The target was a methyltransferase from Actinomycetes, or possibly one domain of it: MLRPDGALVLSRLHPTGDWLRHGGNYFDVRLVEETFRQGWQVRYWLAPLEQTCEELRAAGFLIERLVEPRPLPEAERVDPVRYERVTQQPKGFLALRVVPDPRVS

The starting binder was a nanobody (VHH): QVQLQESGGGLEQPGGSLRLSCATSGVRLGSLDIGWYRQAPGKQRELVATFYSDGTTEYADFVEGRFTISRDNAKNTVYLQMNGLRPEDTAVYYCHALLTLPYLNPDLNYWGQGTQVTVSS

Predicted structure:
Amino acid sequence: MLRPDGALVLSRLHPTGDWLRHGGNYFDVRLVEETFRQGWQVRYWLAPLEQTCEELRAAGFLIERLVEPRPLPEAERVDPVRYERVTQQPKGFLALRVVPDPRVS
Amino acid sequence: QVQLQESGGGLEQPGGSLRLSCATSGVRLGSLDIGWYRQAPGKQRELVATFYSDGTTEYADFVEGRFTISRDNAKNTVYLQMNGLRPEDTAVYYCHALLTLPYLNPDLNYWGQGTQVTVSS
Repeated sequence: MLRPDGALVLSRLHPTGDWLRHGGNYFDVRLVEETFRQGWQVRYWLAPLEQTCEELRAAGFLIERLVEPRPLPEAERVDPVRYERVTQQPKGFLALRVVPDPRVS
Repeated sequence: QVQLQESGGGLEQPGGSLRLSCATSGVRLGSLDIGWYRQAPGKQRELVATFYSDGTTEYADFVEGRFTISRDNAKNTVYLQMNGLRPEDTAVYYCHALLTLPYLNPDLNYWGQGTQVTVSS
């Protein structure tokens, strides 16, 4: 997603959330297949935070900001049990705002 | 920011040649699948050629060996050498790049503004 200032926002499921769901060695980069409701199969990569950041550097970007988004406070009024769970556990998304590395021509 | 800038279009006679350039900035060229699409008036945009990040190339069937795509990493530029031009090659040619980051979403698509190629009848 492009922003007016040229920055990009990229995201993934949080690596610690992936690790909590799948187990195993956190540092292994591996392709997993998950079956959702109605038998849907989705394939995606598990990768530790370091590898996620490294692929951005290798492509020529700098990480300007990393955020771990949490629901707005208004959501607590709608579903306080879910709100408490999602604000305390690293199972959501990891988002990165990146810019081109000026040293890459 | 990531930018693609095309150049090299123009007017040519049938059988003639043109070389299109796509200059890239703001991303490592070697990380991109990058190539050319074209769009004639009233038609859908169609793939012409792609230079994949792994160094392999692909051409649409209508190219019939007449065009060659190449990559110059030192100049951050991809070229389309167009030989044996025909009136049906008349179109706006767009540079397109895809950056796939396996661990992140979304895939990133970039388009240039286009360069006009006109082949007289």

The site combined a target helix, including Q51, T52, E55, L56 and A59, with strand residues such as L10, R12, W45 and F61. The nanobody's CDR3 lay across both, while its CDR1 met the end of the helix around target A59. Numbering is sequential along each chain and follows no antibody scheme.

Every structure and binding outcome here was computed rather than measured. Each mutant was made from, and compared with, the best design so far, called the working design.

## Mutant 1: Y103L/L104H/N105I

The CDR3 swaps Y103L/L104H/N105I gave a large predicted loss. Binder Y103 had rested against target V29, W45, A47 and the helix, L104 had sat among target L10, S11, R12, T52 and L56, and N105 had shared a backbone hydrogen bond with target S11. The mutant could not be placed reliably, and the three effects could not be separated.

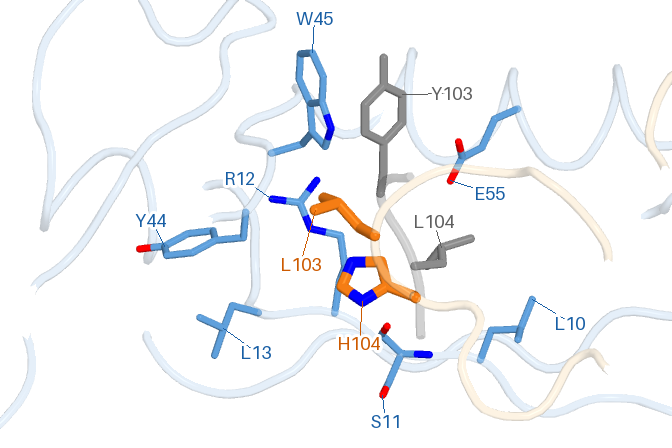
Y103L/L104H laid onto the earlier pose near target L10, R12, W45 and E55, with old side chains gray, new ones orange and target residues blue. These views use one predicted model apiece and draw its polar contacts as dashes; the text goes by what most predictions agree on, which may be fewer bonds.

## Mutant 2: S31V/P102R/Y103F

S31V/P102R/Y103F was predicted to be harmless but no real help, so it was not kept. Binder V31 still touched target A59, and F103 retained all of the tyrosine's partners, suggesting that the hydroxyl was dispensable. Binder R102 stayed against target W45 and gained a backbone hydrogen bond to target E55, while binder L104 lost its own bond to E55 and L99 lost contact with A59.

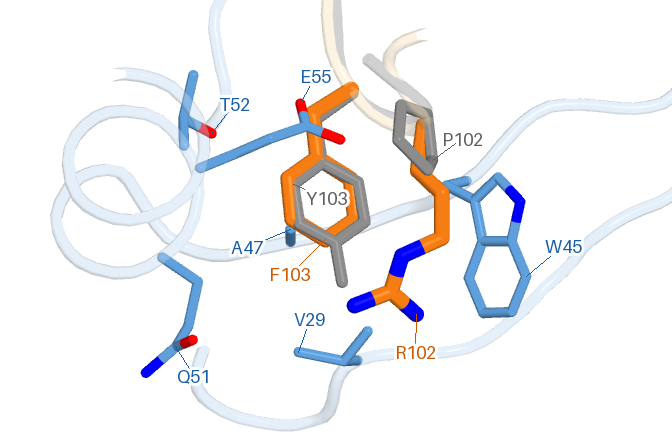
Y103F/P102R with target V29, W45, A47, Q51, T52 and E55.

## Mutant 3: L104Y

L104Y alone was predicted to impair binding severely. The leucine had nestled against target L10 and L56, a natural match of aliphatic side chains. Tyrosine brought a rigid ring and a hydroxyl, which this version of the loop apparently did not accommodate, though no dependable pose emerged to show why.

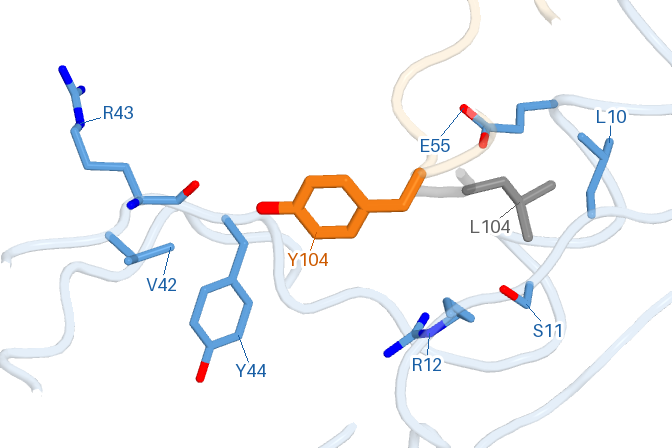
L104Y overlaid on the earlier pose near target L10, S11, R12 and E55.

## Mutant 4: L104N

With L104N, the nanobody was predicted to bind far worse. Asparagine is close to leucine in size, but its amide needs hydrogen-bond partners to repay the cost of leaving water. Lost hydrophobic contact with target L10 and L56 was a plausible cause, although the mutant's placement was too uncertain to confirm it.

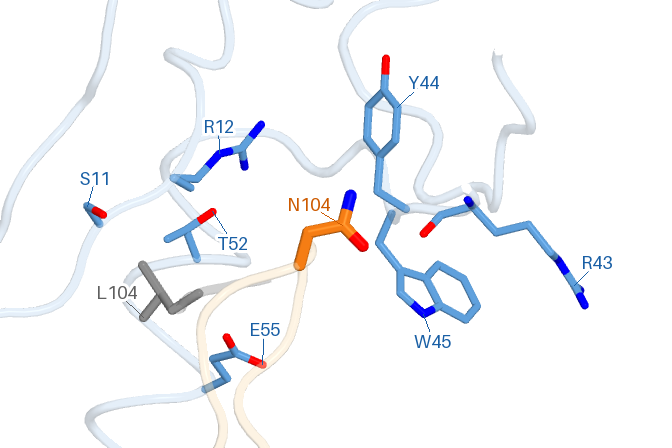
L104N superimposed on the earlier pose beside target S11, R12, T52 and E55.

## Mutant 5: L99Y/P102H/Y110V

L99Y/P102H/Y110V was predicted to destabilize the complex greatly. Binder L99 had leaned on target A59 and F61, P102 had met target W45, and Y110 had only grazed target L8 and F61. With no trustworthy structure for the mutant, the loss could not be assigned to any one swap.

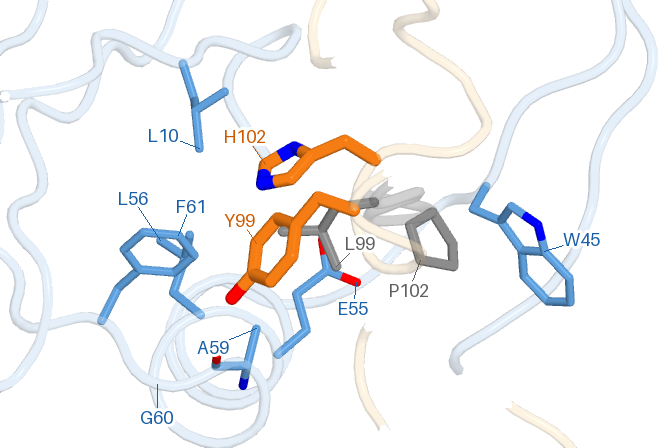
P102H/L99Y laid onto the earlier pose near target W45, E55, A59 and F61.

## Mutant 6: V27W/L104P/Y110H

A large predicted loss followed V27W/L104P/Y110H. Binder V27 had touched target F61, L104 had bridged strand and helix, and Y110 had been peripheral. Proline lacks a backbone NH and restricts loop shape, so it may have disrupted the backbone hydrogen bond from position 104 to target E55. That remained a guess, since the swaps came together and yielded no credible pose.

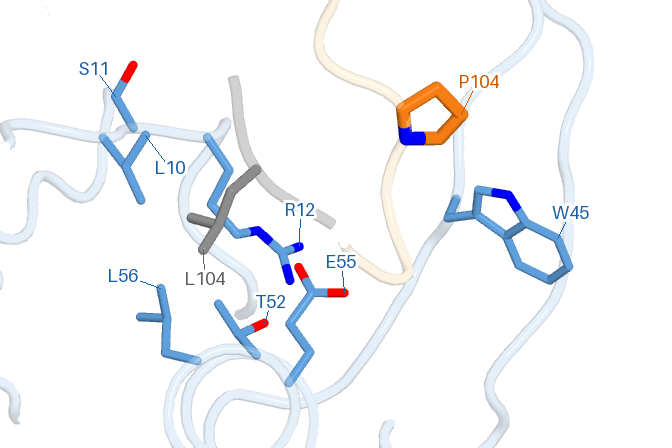
L104P overlaid on the earlier pose among target L10, R12, T52, E55 and L56.

## Mutant 7: S31A

The CDR1 swap S31A was predicted to improve binding, and this mutant became the working design. Both serine and alanine touched target A59, and removing the hydroxyl plausibly gave that methyl group a better-matched, nonpolar neighbor. The contacts did not otherwise explain the gain: binder V2, L99 and P102 actually drew away from target F61, A59 and W45, respectively.

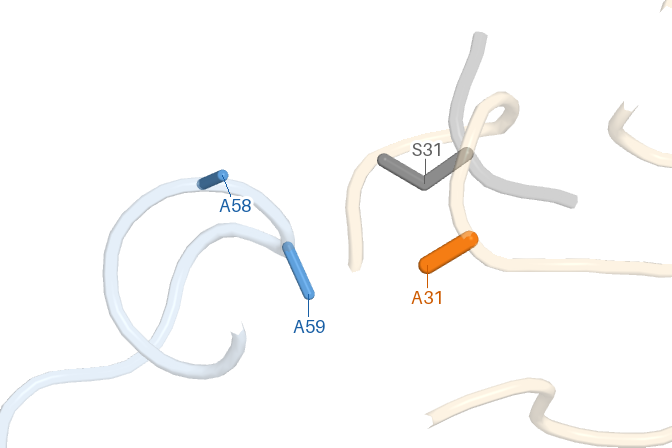
S31A beside target A58 and A59.

## Mutant 8: V27I/L101M/L104W

Added to S31A, V27I/L101M/L104W was predicted to be very harmful. Binder V27 had contacted target A59 and F61, L101 had lain against target E55, and L104 had reached target L10, R12, T52 and L56. All three positions stayed hydrophobic, yet no reliable complex formed, suggesting that hydrophobicity alone was not enough.

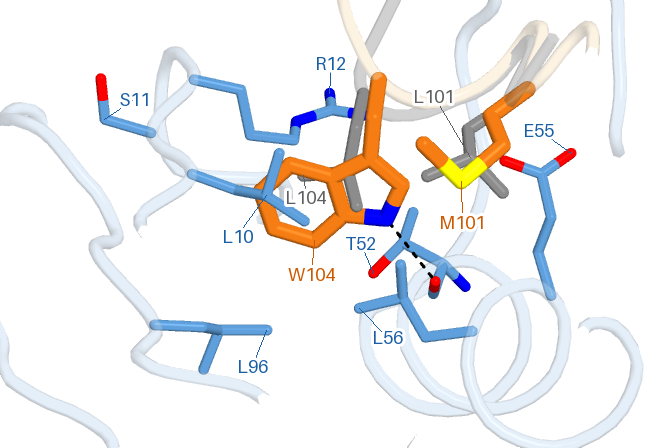
L104W/L101M with target L10, R12, T52, E55, L56 and L96.

## Mutant 9: L104Y

L104Y, now in the presence of S31A, was again predicted to bind far worse. The leucine's contacts with target L10, R12, T52 and L56 gave way to an unresolved interface. Evidently the alanine in CDR1 did not help CDR3 accept the ring.

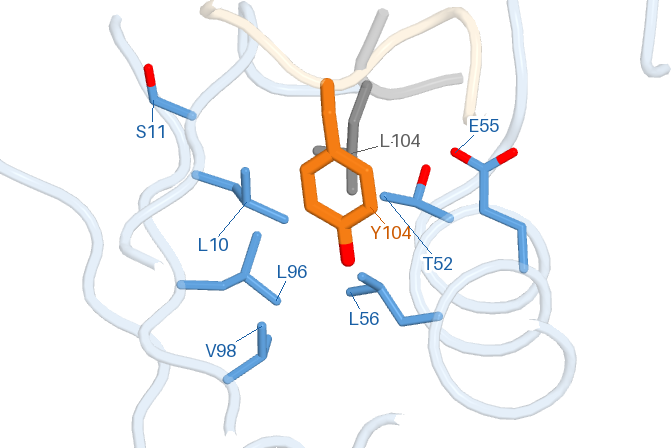
L104Y laid onto the earlier pose near target L10, T52, L56 and L96.

## Mutant 10: L101M/Y103L/L104V

L101M/Y103L/L104V produced a large predicted loss. Binder M101 reached beyond target E55 to L10, L56, A59 and F61, and binder N105 regained its backbone bond with target S11. However, binder L103 no longer reached target V29, and V104 kept only target L10, also losing the backbone bond to E55. The added contacts seemingly could not make up for smaller side chains at 103 and 104, though no swap was isolated.

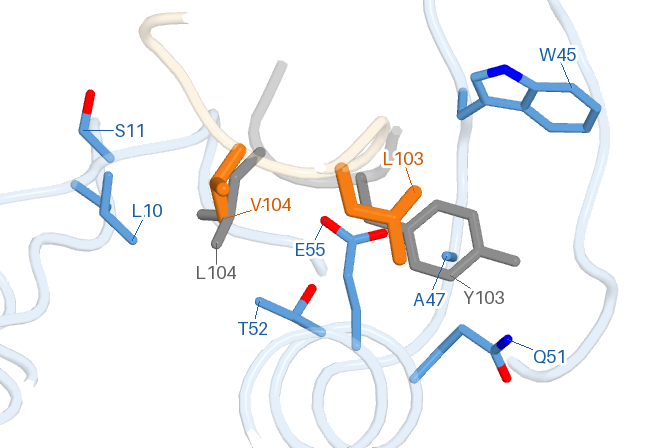
Y103L/L104V with target L10, W45, A47, Q51, T52 and E55.

## Mutant 11: Y110S

The single swap Y110S was predicted to impair binding sharply. Binder Y110 had merely brushed target L8, so direct contact did not explain why the mutant lacked a convincing pose. An aromatic residue at the base of CDR3 can support the loop's conformation, and serine may have removed that support.

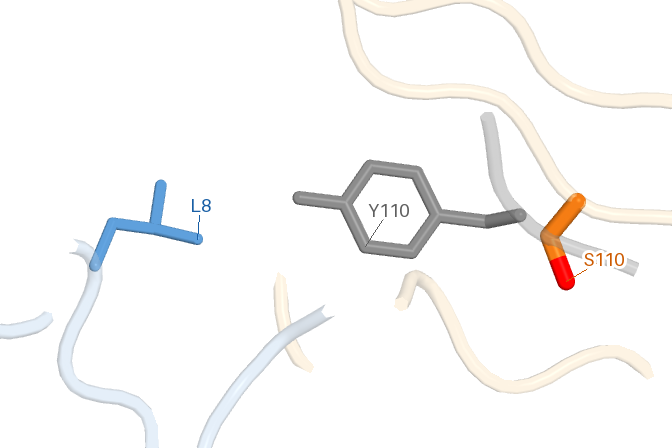
Y110S beside target L8.

## Mutant 12: G26T/V27Y/P102N

G26T/V27Y/P102N was predicted to destabilize the complex strongly. Binder V27 had rested on target A59 and F61, whereas G26 had only skimmed target F61 and P100, and P102 target W45 and E55. The new contacts could not be established. Replacing glycine and proline alters backbone preferences, so loop shape may have mattered alongside the added bulk at 27.

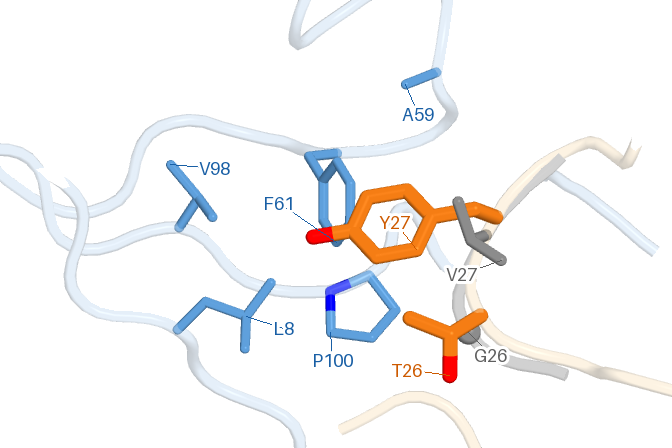
V27Y/G26T superimposed on the earlier pose near target A59, F61 and P100.

## Mutant 13: R28E

The charge reversal R28E brought a large predicted loss. Binder R28 had sat near target R57, so glutamate might have turned repulsion into attraction. But R28 had also hydrogen-bonded to the backbone of target A58 and A59 and lain along target A59, G60 and V104. The mutant found no dependable placement, suggesting that arginine's fit at the helix end outweighed the nearby like charge.

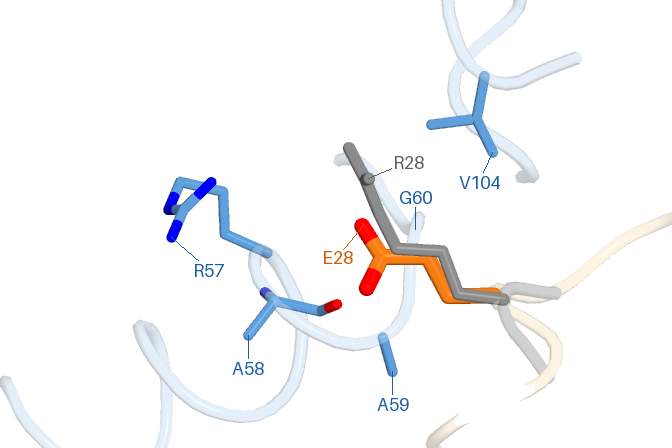
R28E overlaid on the earlier pose with target R57, A58, A59, G60 and V104.

## Mutant 14: G26D

G26D was predicted to be very harmful. The aspartate made firmer contact with target P100, binder P102 returned to target W45, and binder L104 and N105 returned to target S11. Only the backbone bond from L104 to target E55 disappeared, so the contacts explained the size of the loss poorly. Perhaps CDR1 needed glycine's backbone freedom, or a charge was costly beside the nonpolar proline.

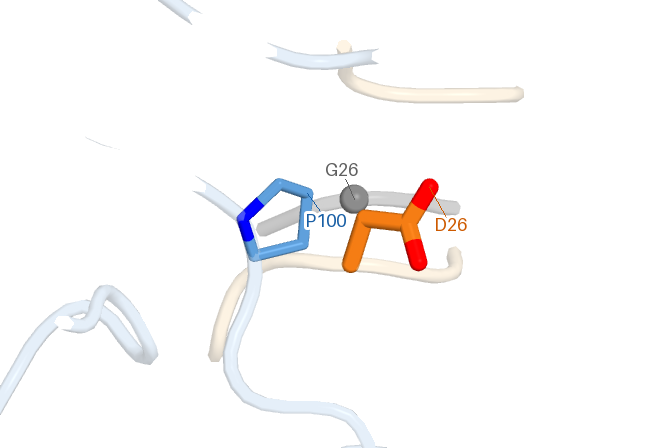
G26D next to target P100.

## Mutant 15: P102K/L104Y/P106V

P102K/L104Y/P106V was predicted to stabilize the complex, and all three swaps joined S31A in the working design. Binder Y104 kept the leucine's packing against target L10, R12, T52 and L56, extended to target L96, and hydrogen-bonded to the backbone of T52 in place of the old bond to E55. Binder K102 lay against target W45 and made its own backbone bond to E55, while V106, like the proline, hardly met target L10.

Nearby, binder L101 gained target L10 and L56, and L99 recovered target A59. In CDR1, V27 left target F61 and R28 lost its bond to target A58. Because L104Y alone had twice been a large predicted loss, replacing one or both prolines probably let the loop settle around the ring.

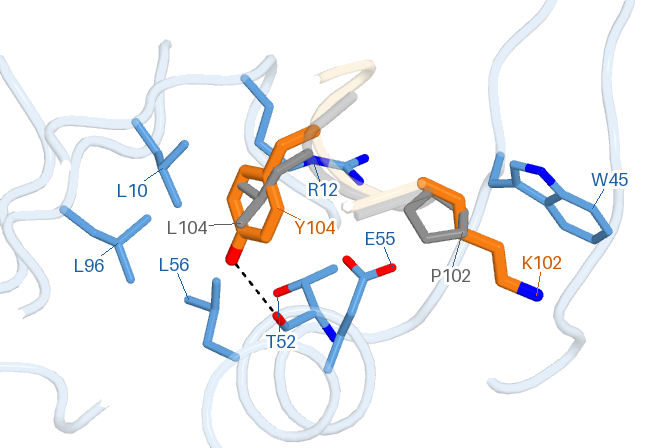
L104Y/P102K among target L10, R12, W45, T52, E55, L56 and L96.

## Mutant 16: R28Y/L99N/Y104F

Against the new working design, R28Y/L99N/Y104F was predicted to bind far worse. Binder F104 kept the ring's neighbors but, lacking the hydroxyl, lost the bond to target T52. Binder Y28 lost the backbone bond with target A59, and N99 traded nonpolar contact with target A59 and F61 for a bond to the A59 backbone. Binder A31 also left A59, although L108 gained target F61. Any of the three swaps could have contributed.

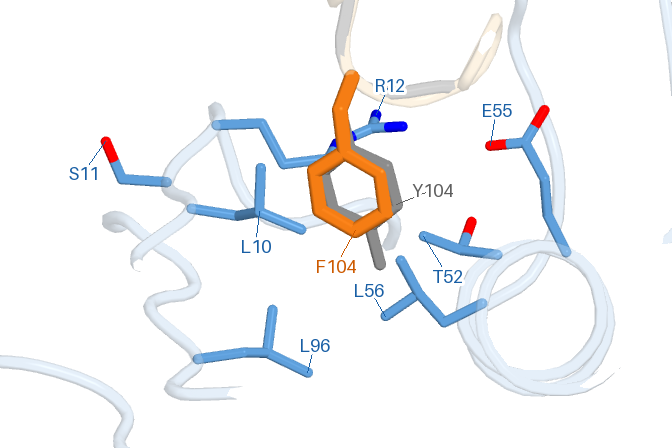
Y104F with target L10, R12, T52, L56 and L96.

## Mutant 17: R28P/T100D/Y103I

R28P/T100D/Y103I gave a large predicted loss. Binder P28 touched target G60, F61 and P100 but no longer bonded to A59. Binder D100 had no lasting partner, where threonine had grazed target E55. Binder I103 preserved the backbone bonds to target R12 and E55 and packed against R12, but lost target V29 and W45. Both loops thus gave up contacts, and their shares of the loss remained unknown.

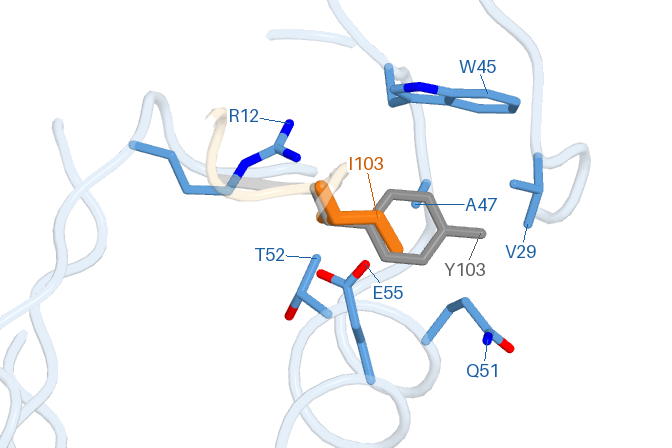
Y103I with target R12, V29, W45, A47, Q51, T52 and E55.

## The final design and what the predictions favored

The best design was mutant 15, carrying S31A/P102K/L104Y/P106V. It was predicted to bind far better than the start, with moderate confidence in its modelled interface.

Its sequence was: QVQLQESGGGLEQPGGSLRLSCATSGVRLGALDIGWYRQAPGKQRELVATFYSDGTTEYADFVEGRFTISRDNAKNTVYLQMNGLRPEDTAVYYCHALLTLKYYNVDLNYWGQGTQVTVSS

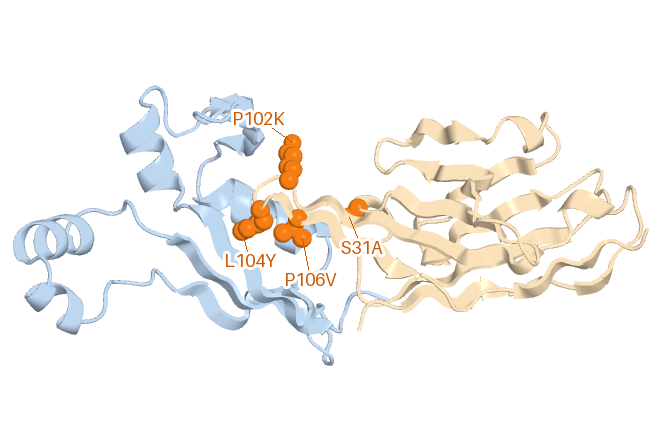
The whole final complex, with the target pale blue, the binder pale orange and the side chains of S31A/P102K/L104Y/P106V as orange spheres.

The predictions favored an interface centered on two aromatic residues in CDR3. Binder position 103 suited a ring spanning target V29, W45, A47 and the helix: phenylalanine was tolerated, whereas leucine and isoleucine appeared only in losing combinations. Position 104 suited a substantial hydrophobic side chain against target L10 and L56. Leucine served in the original loop, while tyrosine reached target L96 and bonded to T52, but was favored only together with P102K/P106V. Around this core, binder L99 and L101 covered nonpolar surface, and K102 met target W45 while its backbone bonded to E55.

In CDR1, the predictions favored a small nonpolar alanine at 31 against target A59, and arginine at 28 along the helix end. They argued against acidic residues at binder 26 or 28, asparagine at 104, and trimming Y110 to serine. Lightly contacting positions were not necessarily free to change, and extra contacts did not guarantee a predicted gain.